# Shaping a minibinder for tetraacyldisaccharide 4'-kinase

The target was tetraacyldisaccharide 4'-kinase from Nitrospirota, an enzyme of lipid A biosynthesis. Its binding site combined the largely hydrophobic face of the N-terminal helix with neighbouring loops rich in basic residues.

Target sequence: MNIAEYLYYLGLSAKKYLALKNQKRLPHRVISIGNITLGGTGKTPAAIAVAEEAKKRGFLPVILTRGYKGNAQGPCFVTRGEKPLLTALQAGDEPLLMAERLSGVPIVKGTDRYEAGMYAIKEIEGLRAAKEVISKSPSPSPSPSRGEGPNTAPPLRGGDEGEGEIQAIDSPFSDHGSPLFILDDGFQHWKLYRDRDIVLIDSRNPFGSRKLFPAGRLREPLTALNRADVIMITKAEREDAGLIAEIRRYNRHAPIFFSEHRVAAVRSGTGDRKAPDWLQDRKVFCFCGLADPESFRKTVAGSGADVAGMKAYRDHHRYCQQDVADIVKESASSGAAWIITTEKDFVKLRNLDLPQNILIIEIAFIADQTFFESVFA

Starting 69-residue minibinder: MEEMSPEEFEALLKRLAREWAEFNGIKLDSEEALKQLAHDIAEFLESFMEFMDDYAEAEETGNLERLFQ

The predicted pose of the binder on its target:
């Protein structure tokens, strides 16, 4: 182990040491979704799937996502459950994508996940209490109950407003269901107790060079796999017996599951959804800002499309109107009839003028139901 | 690589704290003073690692501005 890798290891050890001296616990169930490698490993699709399953099971899922250290504002909502409240720059691409894909799911950004969770609980309880007060208000009498004094101040539009127009507070989330917290990228957040730790491993590059950052891409030694309660090998085309055996050297108890990422739909810029086979034999131009643009090209081609060209940007690219113009020009030069991109990229394009022939690929996280039984056990 | 137990790591921190104090001519005249210096060293190490994580993420996304927010 080189010196830089060892210093990183000492920092991990210090973080764990400090956190475990005063570990905190939320008054609701906590499920952590994380990994032990730097970079994208499929956490966003998994978090969406777990949140949707929690809703089906009658919970109110609340996603807690990371803020950068040094943010003086404390926790804040990316969404309360309807429209995003933050831009992609403020929230990050993945939290914003989750906000767009999930309805009725609060998402809170904060470096201290316990503080973020307690913040969410306070807001949920406040809105539920306010709705209860309104529903228990006397049935609004017509204004006469209030305005019958001949000398009533005029309303006293307020009288009418106050009695006949007590509006229900629009709740962006369910009025019922116990909160259930989902920690986005929570495996190294030792400060907060979790009931379940789910660890994702990317089947295509599980552990990189098997060295810690900065000598490699590991966030923790492989021995950390022992903490996982559930292991999901993501983006798997087949079972990998060698990978399973390697995982079992460090964790002999957690069930191991496999997930696929499949095209679930193709969506127009206006929201019309088409089945994936709609792409069959259509000539398309692809663009994306992903860590692995070739994987995206293969996904589009695998749906039967004729990929005429592609423009790849850096992961998390910030789009501007000139980029859209360049994409349109290059697409036209390729002879493509359609321009296709990812959901992650689209959340960054929403405020720009987009071509009418834009399509968005929706990817589904596909896992056996037994995975969810293990997660919610 | 094997993880240190919390007890092993605390022993390392106390050793580092004694070496730091000796180098700087600081007298550690109680167990509480040693524990506080060890704790301060742990906070430094954690902060350094978290900065390295933030830098790695910011470099991958081309968004170094997030380091200053």
């Amino acid at each position: 182990m080189n010196i830089a890798e060892y210093l990183y290891y000492l920092g991990l050890s210090a973080k764990k040491y400090l956190a475990l001296k005063n570990q905190k616990r939320l008054p609701h169930r906590v499920i952590s979704i994380g990994n032990i490698t730097l970079g994208g490993t499929g956490k966003t699709p998994a978090a969406i799937a777990v949140a949707e399953e929690a809703k089906k099971r009658g919970f109110l899922p609340v996603i807690l996502t990371r803020g950068y250290k040094g943010n003086a504002q404390g926790p804040c909502f990316v969404t309360r459950g309807e429209k995003p409240l933050l831009t992609a720059l403020q929230a990050g691409d993945e939290p914003l994508l989750m906000a767009e894909r999930l309805s009725g799911v609060p998402i809170v950004k904060g470096t201290d996940r316990y503080e973020a969770g307690m913040y969410a609980i306070k807001e949920i309880e406040g809105l539920r209490a306010a709705k209860e007060v309104i529903s228990k208000s006397p049935s609004p009498s017509p204004s006469p109950s209030r305005g019958e004094g001949p000398n009533t101040a005029p309303p006293l539009r307020g009288g009418d407003e106050g009695e006949g127009e007590i509006q229900a507070i629009d709740s962006p989330f369910s009025d019922h269901g116990s909160p259930l917290f989902i920690l986005d990228d929570g495996f190294q957040h030792w400060k907060l107790y979790r009931d379940r730790d789910i660890v994702l491993i990317d089947s295509r590059n599980p552990f990189g060079s098997r060295k810690l950052f900065p000598a490699g891409r590991l966030r923790e030694p492989l021995t950390a796999l022992n903490r996982a309660d559930v292991i999901m090998i993501t983006k798997a085309e087949r079972e990998d017996a060698g990978l399973i055996a390697e995982i079992r050297r460090y964790n002999r108890h957690a069930p191991i599951f496999f997930s696929e990422h499949r095209v679930a739909a193709v969506r127009s810029g206006t929201g019309d959804r088409k089945a994936p086979d709609w792409l069959q034999d259509r000539k398309v131009f692809c663009f994306c800002g992903l860590a692995d643009p070739e994987s995206f090209r293969k996904t589009v081609a695998g749906s039967g499309a004729d990929v005429a060209g592609m423009k790849a940007y850096r992961d998390h690219h910030r789009y501007c109107q000139q980029d859209v113009a360049d994409i349109v020009k290059e697409s036209a030069s390729s002879g493509a009839a359609w321009i296709i991109t990812t959901e992650k990229d689209f959340v960054k394009l929403r405020n720009l003028d987009l071509p009418q022939n834009i399509l968005i690929i929706e990817i589904a996280f596909i896992a056996d139901q037994t995975f969810f039984e293990s997660v919610f056990a | 690589m094997e993880e240190m137990s919390p007890e092993e790591f605390e022993a390392l921190l106390k050793r580092l704290a004694r070496e730091w104090a000796e180098f700087n001519g600081i007298k550690l005249d109680s167990e509480e003073a040693l524990k506080q210096l060890a704790h301060d060293i742990a906070e430094f190490l954690e902060s350094f690692m978290e900065f390295m994580d933030d830098y790695a993420e910011a470099e991958e996304t081309g968004n170094l501005e997030r380091l200053f927010q």

All structures and binding effects described here were predicted by computation, and none was measured. Each design was made from, and compared with, the current lead, the best design up to that point.

## Along the target's N-terminal helix

The first design combined E43→M and E46→H in binder helix 2 and left predicted binding about the same. M43 rested against target L18, which the glutamate had only grazed, and H46 kept the contacts with target K15 and L18. Elsewhere, binder E60 lost its salt bridge to target R217. The starting design remained the lead.

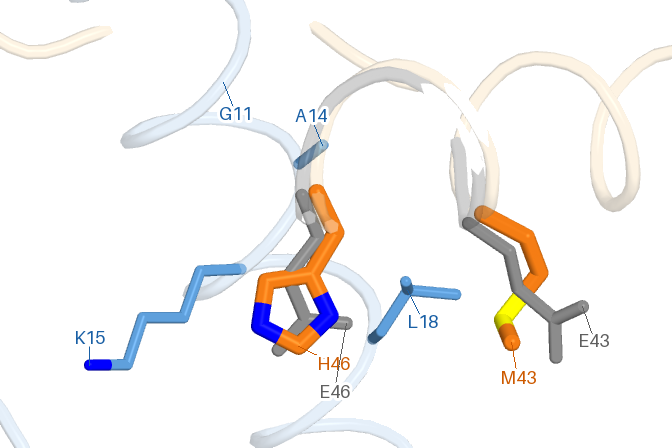
E43→M and E46→H are shown near target K15 and L18, with old side chains in gray, new ones in orange and target residues in blue. Dashes in these pictures mark polar contacts in a single prediction; the text goes by what most predictions agree on, which may be fewer bonds.

The swap M49→Y, also in helix 2, was predicted to strengthen binding and was carried forward. Like methionine, tyrosine lay against target Y8, G11, L12 and K15. Its ring may have better filled the space over G11, which has no side chain. Nearby, binder E50 and D53 gained salt bridges to target K15 and R66, respectively.

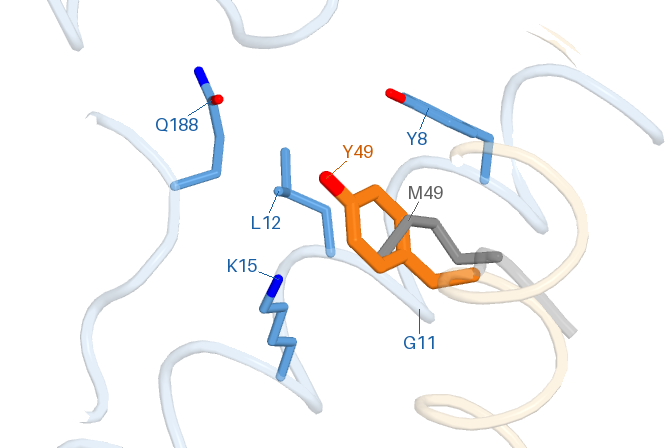
M49→Y is shown among target Y8, G11, L12 and K15.

In binder helix 1, F9→Q was predicted to destabilize the complex severely and was discarded. Phenylalanine had covered target S13, A14 and Y17, whereas the variant could not be placed reliably on the target. A polar amide was probably a poor substitute on this mostly nonpolar patch.

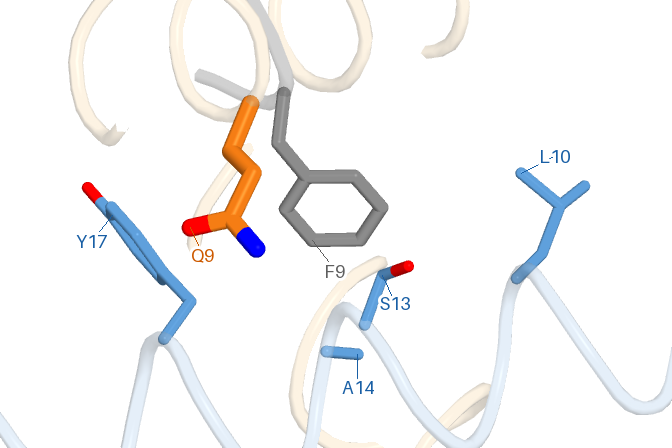
F9→Q is shown beside target S13, A14 and Y17.

Pairing F9→M with E57→D in helix 2 was predicted to stabilize the complex, and this design became the current lead. M9 retained the contacts with target S13, A14 and Y17, suggesting that the position needed hydrophobicity more than a ring. D57 stayed against target R66 and Y68 and added a hydrogen bond to the latter. This comparison alone could not divide the credit.

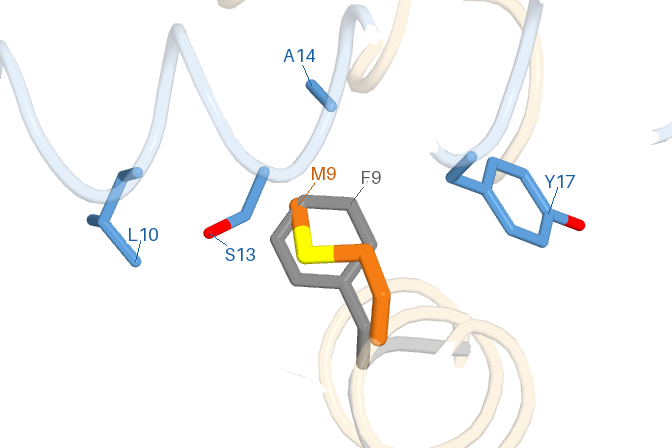
F9→M is shown with target L10, S13, A14 and Y17.

Predicted binding hardly changed with E46→N, which was not kept. Asparagine met target K15 and L18 as glutamate had, so a negative charge at this helix 2 position appeared dispensable despite the adjacent lysine.

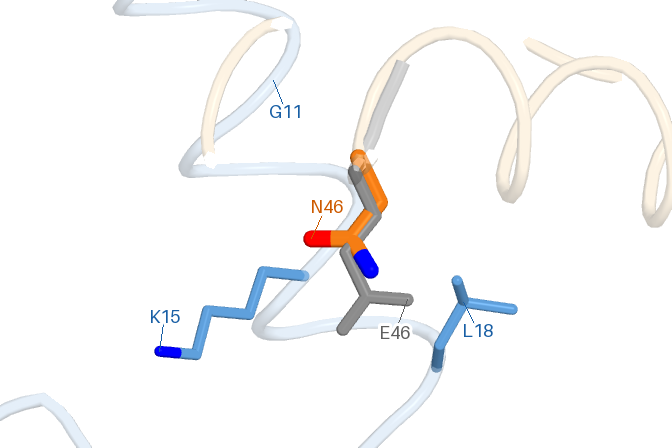
E46→N is shown next to target K15 and L18.

The swap M4→Q, in the binder's N-terminal loop, was predicted to weaken binding and was dropped. Methionine had leaned on target Y9 and S13. Glutamine made a backbone hydrogen bond to Y9 but gave up that packing, and binder E2 and E3 lost contact with target T223. A nonpolar side chain here probably helped seat the loop.

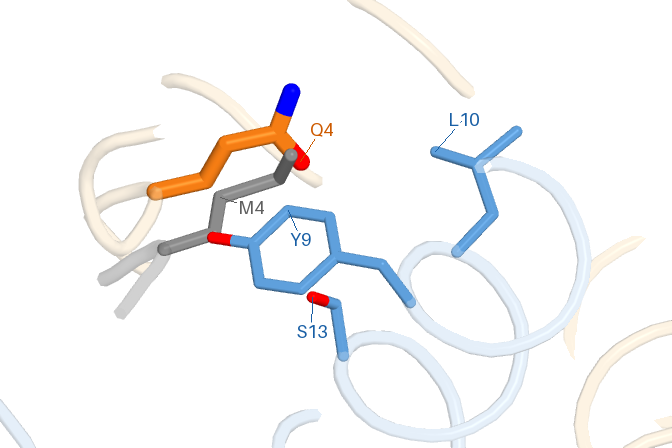
M4→Q is shown alongside target Y9, L10 and S13.

## The two ends of the interface

Together, E10→R in helix 1 and N63→Y in helix 3 were predicted to weaken binding greatly, and neither was retained. Arginine preserved the contact with target Y17. Tyrosine, however, lost the asparagine's hydrogen bond to target R318 and found no stable partner, while binder E65 lost its salt bridge to the same arginine. Releasing R318 may explain the decline, although added positive charge near a basic target could also have contributed.

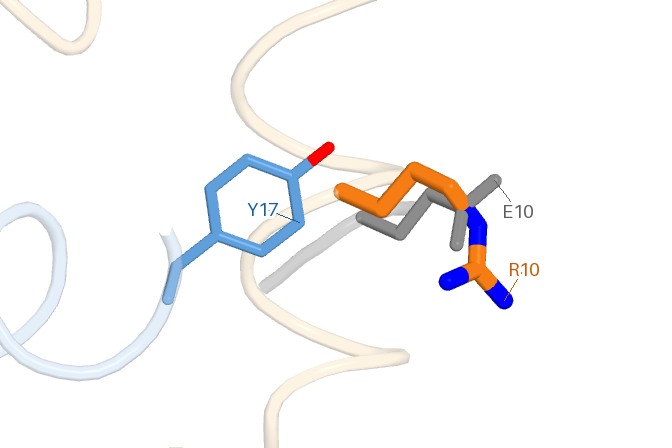
E10→R is shown with target Y17.

At the binder's N-terminus, M1→P with E2→D was predicted to strengthen binding, and both swaps entered the current lead. Proline kept the contacts with target M1 and Y9 but shed those with E5 and L212. Aspartate preserved the backbone hydrogen bond to target Y9 and the contact with T223. These local contacts did not explain the gain, though farther away binder L45 regained target L10, and binder E50 settled against target K15 and K69.

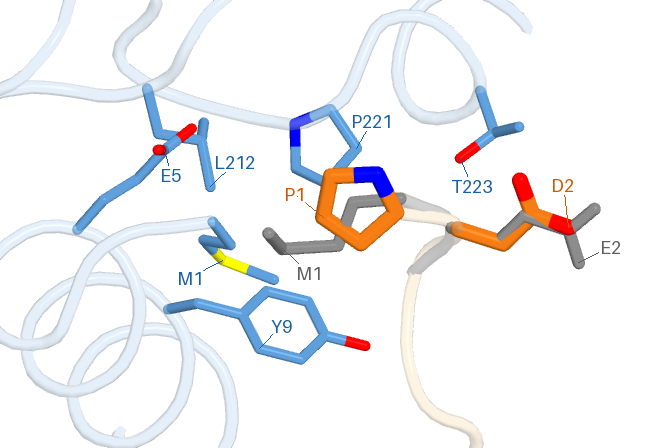
M1→P and E2→D are shown near target M1, E5, Y9 and T223.

## Helix 2 and the binder's C-terminus

The reversal D57→E was predicted to destabilize the complex, so aspartate stayed. Both acids touched target R66 and hydrogen-bonded to target Y68, but only aspartate formed a salt bridge with that arginine. With glutamate, binder A58 and N63 also lost their contacts with Y68. Tested alone, the shorter side chain was thus favored, perhaps because it let the helix sit closer to this target loop.

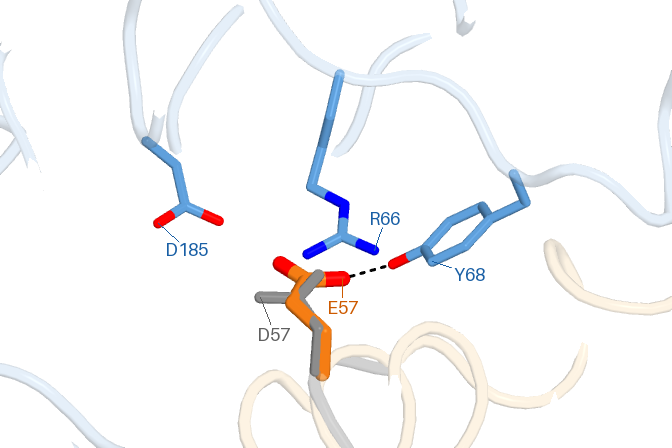
D57→E is shown among target R66, Y68 and D185.

A design carrying E43→W and L45→H was predicted to destabilize the complex sharply and was set aside. In the current lead, L45 had rested on target L10 and A14, while E43 only brushed target L18. The variant had no dependable bound structure. Polar histidine on a hydrophobic surface was a plausible cause, but the bulky tryptophan could not be excluded.

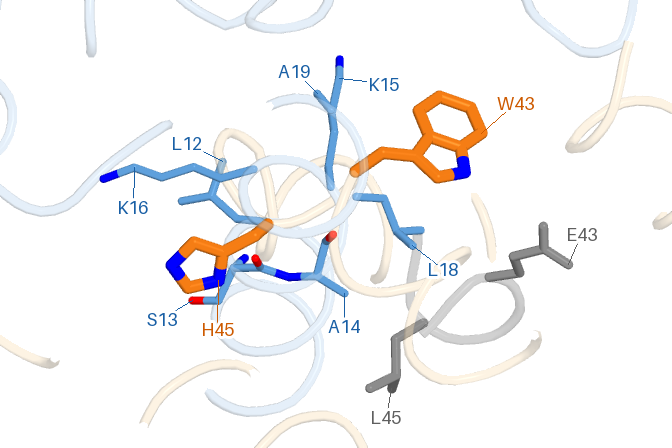
E43→W and L45→H are shown near target A14, K15 and L18, with the variant laid onto the earlier design's pose.

At the binder's last residue, Q69→T made no appreciable difference to predicted binding and was not adopted. Glutamine had skimmed target N71 and L89, and threonine skimmed only N71, consistent with a peripheral position.

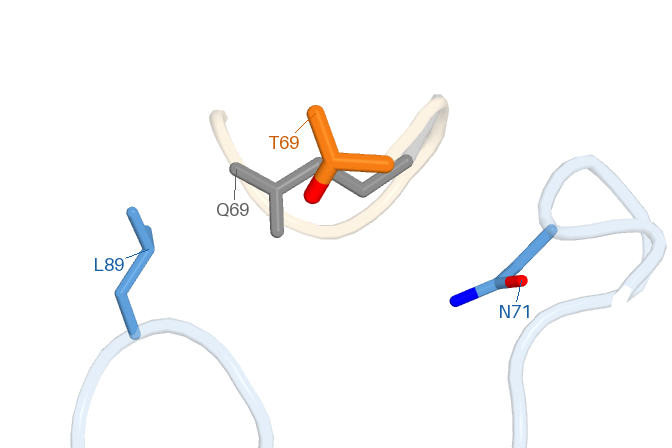
Q69→T is shown near target N71 and L89.

The charge reversal E59→R was predicted to be roughly neutral, leaving the current lead in place. Glutamate had made only glancing contact with target H316, and arginine did little more with F213 and H316. This position probably lay too far out for its charge to matter.

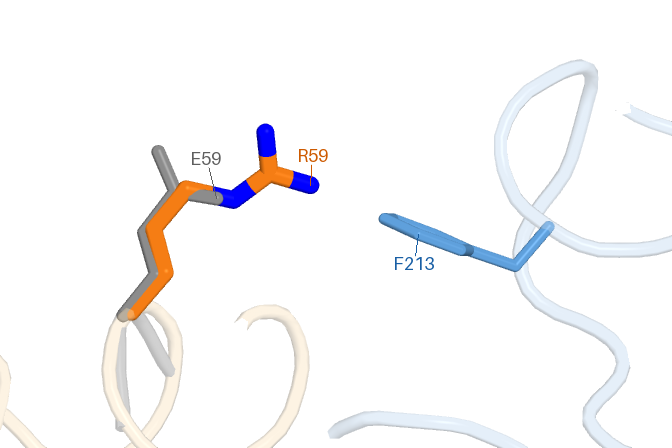
E59→R is shown beside target F213.

## The binder's N-terminal loop and distant positions

Combining P1→V with E60→A left the predicted stability of the complex essentially unchanged, and neither swap was kept. Valine touched target M1 and Y9 as proline had. A60 retained a backbone hydrogen bond to target H316 but lost the contact with G39 and the salt bridge to R217. That bridge seemed expendable, unless valine had offset its loss.

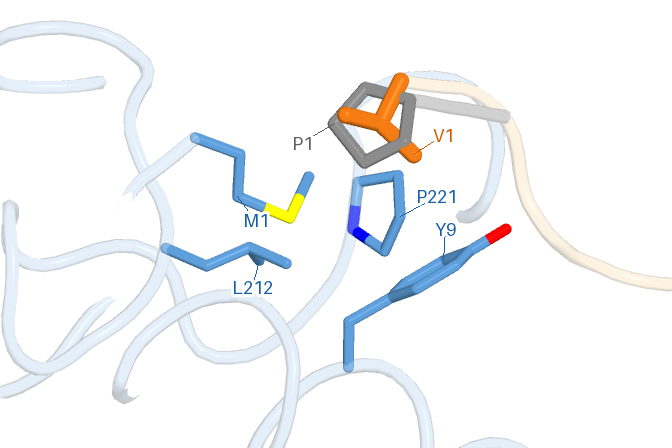
P1→V is shown with target M1, Y9, L212 and P221.

The swaps P1→Y and A42→W were together predicted to weaken binding substantially and were rejected. Tyrosine reached beyond proline's partners to target L212 and P221, hydrogen-bonding to E5 and the L212 backbone. In helix 2, tryptophan kept alanine's contact with target L18 and added packing and a hydrogen bond at A14. Meanwhile, binder D2 and E3 lost interactions with target T223. The large rings may have won their new contacts by displacing the binder from a better fit.

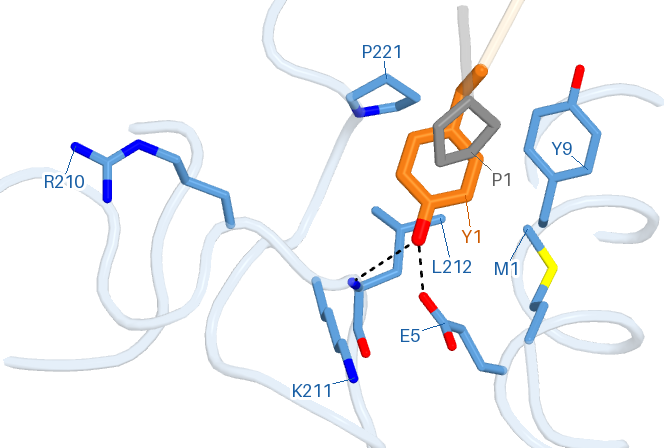
P1→Y is shown among target M1, E5, Y9, L212 and P221.

With E3→F and Q69→N, binding was predicted to weaken markedly, and the current lead stood. Despite lying near target E220, E3 had formed salt bridges with target K16 and R227 and a backbone hydrogen bond to T223. Phenylalanine exchanged these for packing against target Y9, L12, E220 and P221, while N69 made no lasting contact. Because position 69 had tolerated threonine, losing E3 was the likelier cause, although it was not tested alone.

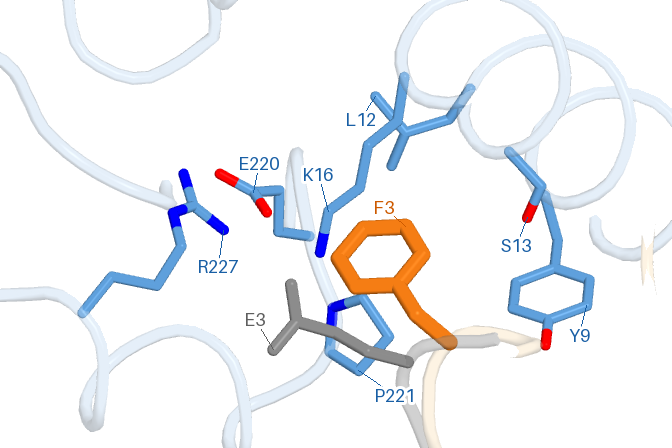
E3→F is shown with target Y9, K16, E220 and R227.

## The interface as a whole

The best design carried M1→P, E2→D, F9→M, M49→Y and E57→D. It was predicted to bind far more strongly than the starting design, with a confidently modelled interface.

Final sequence: PDEMSPEEMEALLKRLAREWAEFNGIKLDSEEALKQLAHDIAEFLESFYEFMDDYADAEETGNLERLFQ

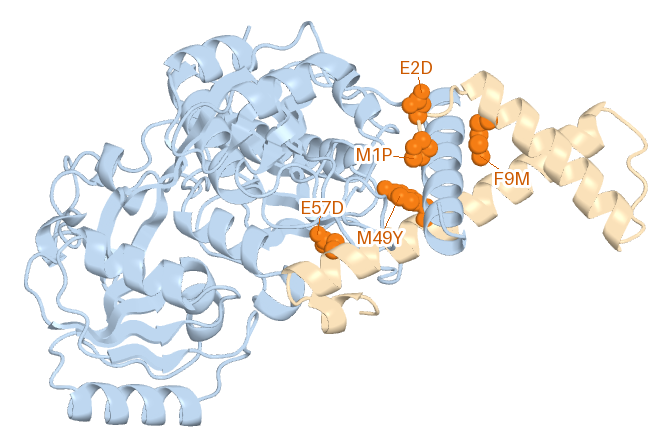
The final complex is shown with the target in pale blue, the binder in pale orange and the side chains that differ from the start as orange spheres.

Along the target's N-terminal helix, the predictions favored a largely hydrophobic binder surface, with methionine at positions 4 and 9, tyrosine at 49 and probably leucine at 45. Around it, they favored acids facing the target's basic residues, most clearly a short aspartate at 57 against target R66 and probably glutamate at 3 between target K16 and R227. Binder E50, D53, D54 and E65 extended this charged network but were never varied. Proline and aspartate were favored as a pair at positions 1 and 2, whereas positions 46, 59 and 69 tolerated the swaps tried.

The predictions argued against glutamine at binder positions 4 and 9 and glutamate at 57. Less certainly, since these swaps came in pairs, they also disfavored large rings at positions 1 and 42 and changes that released target R318.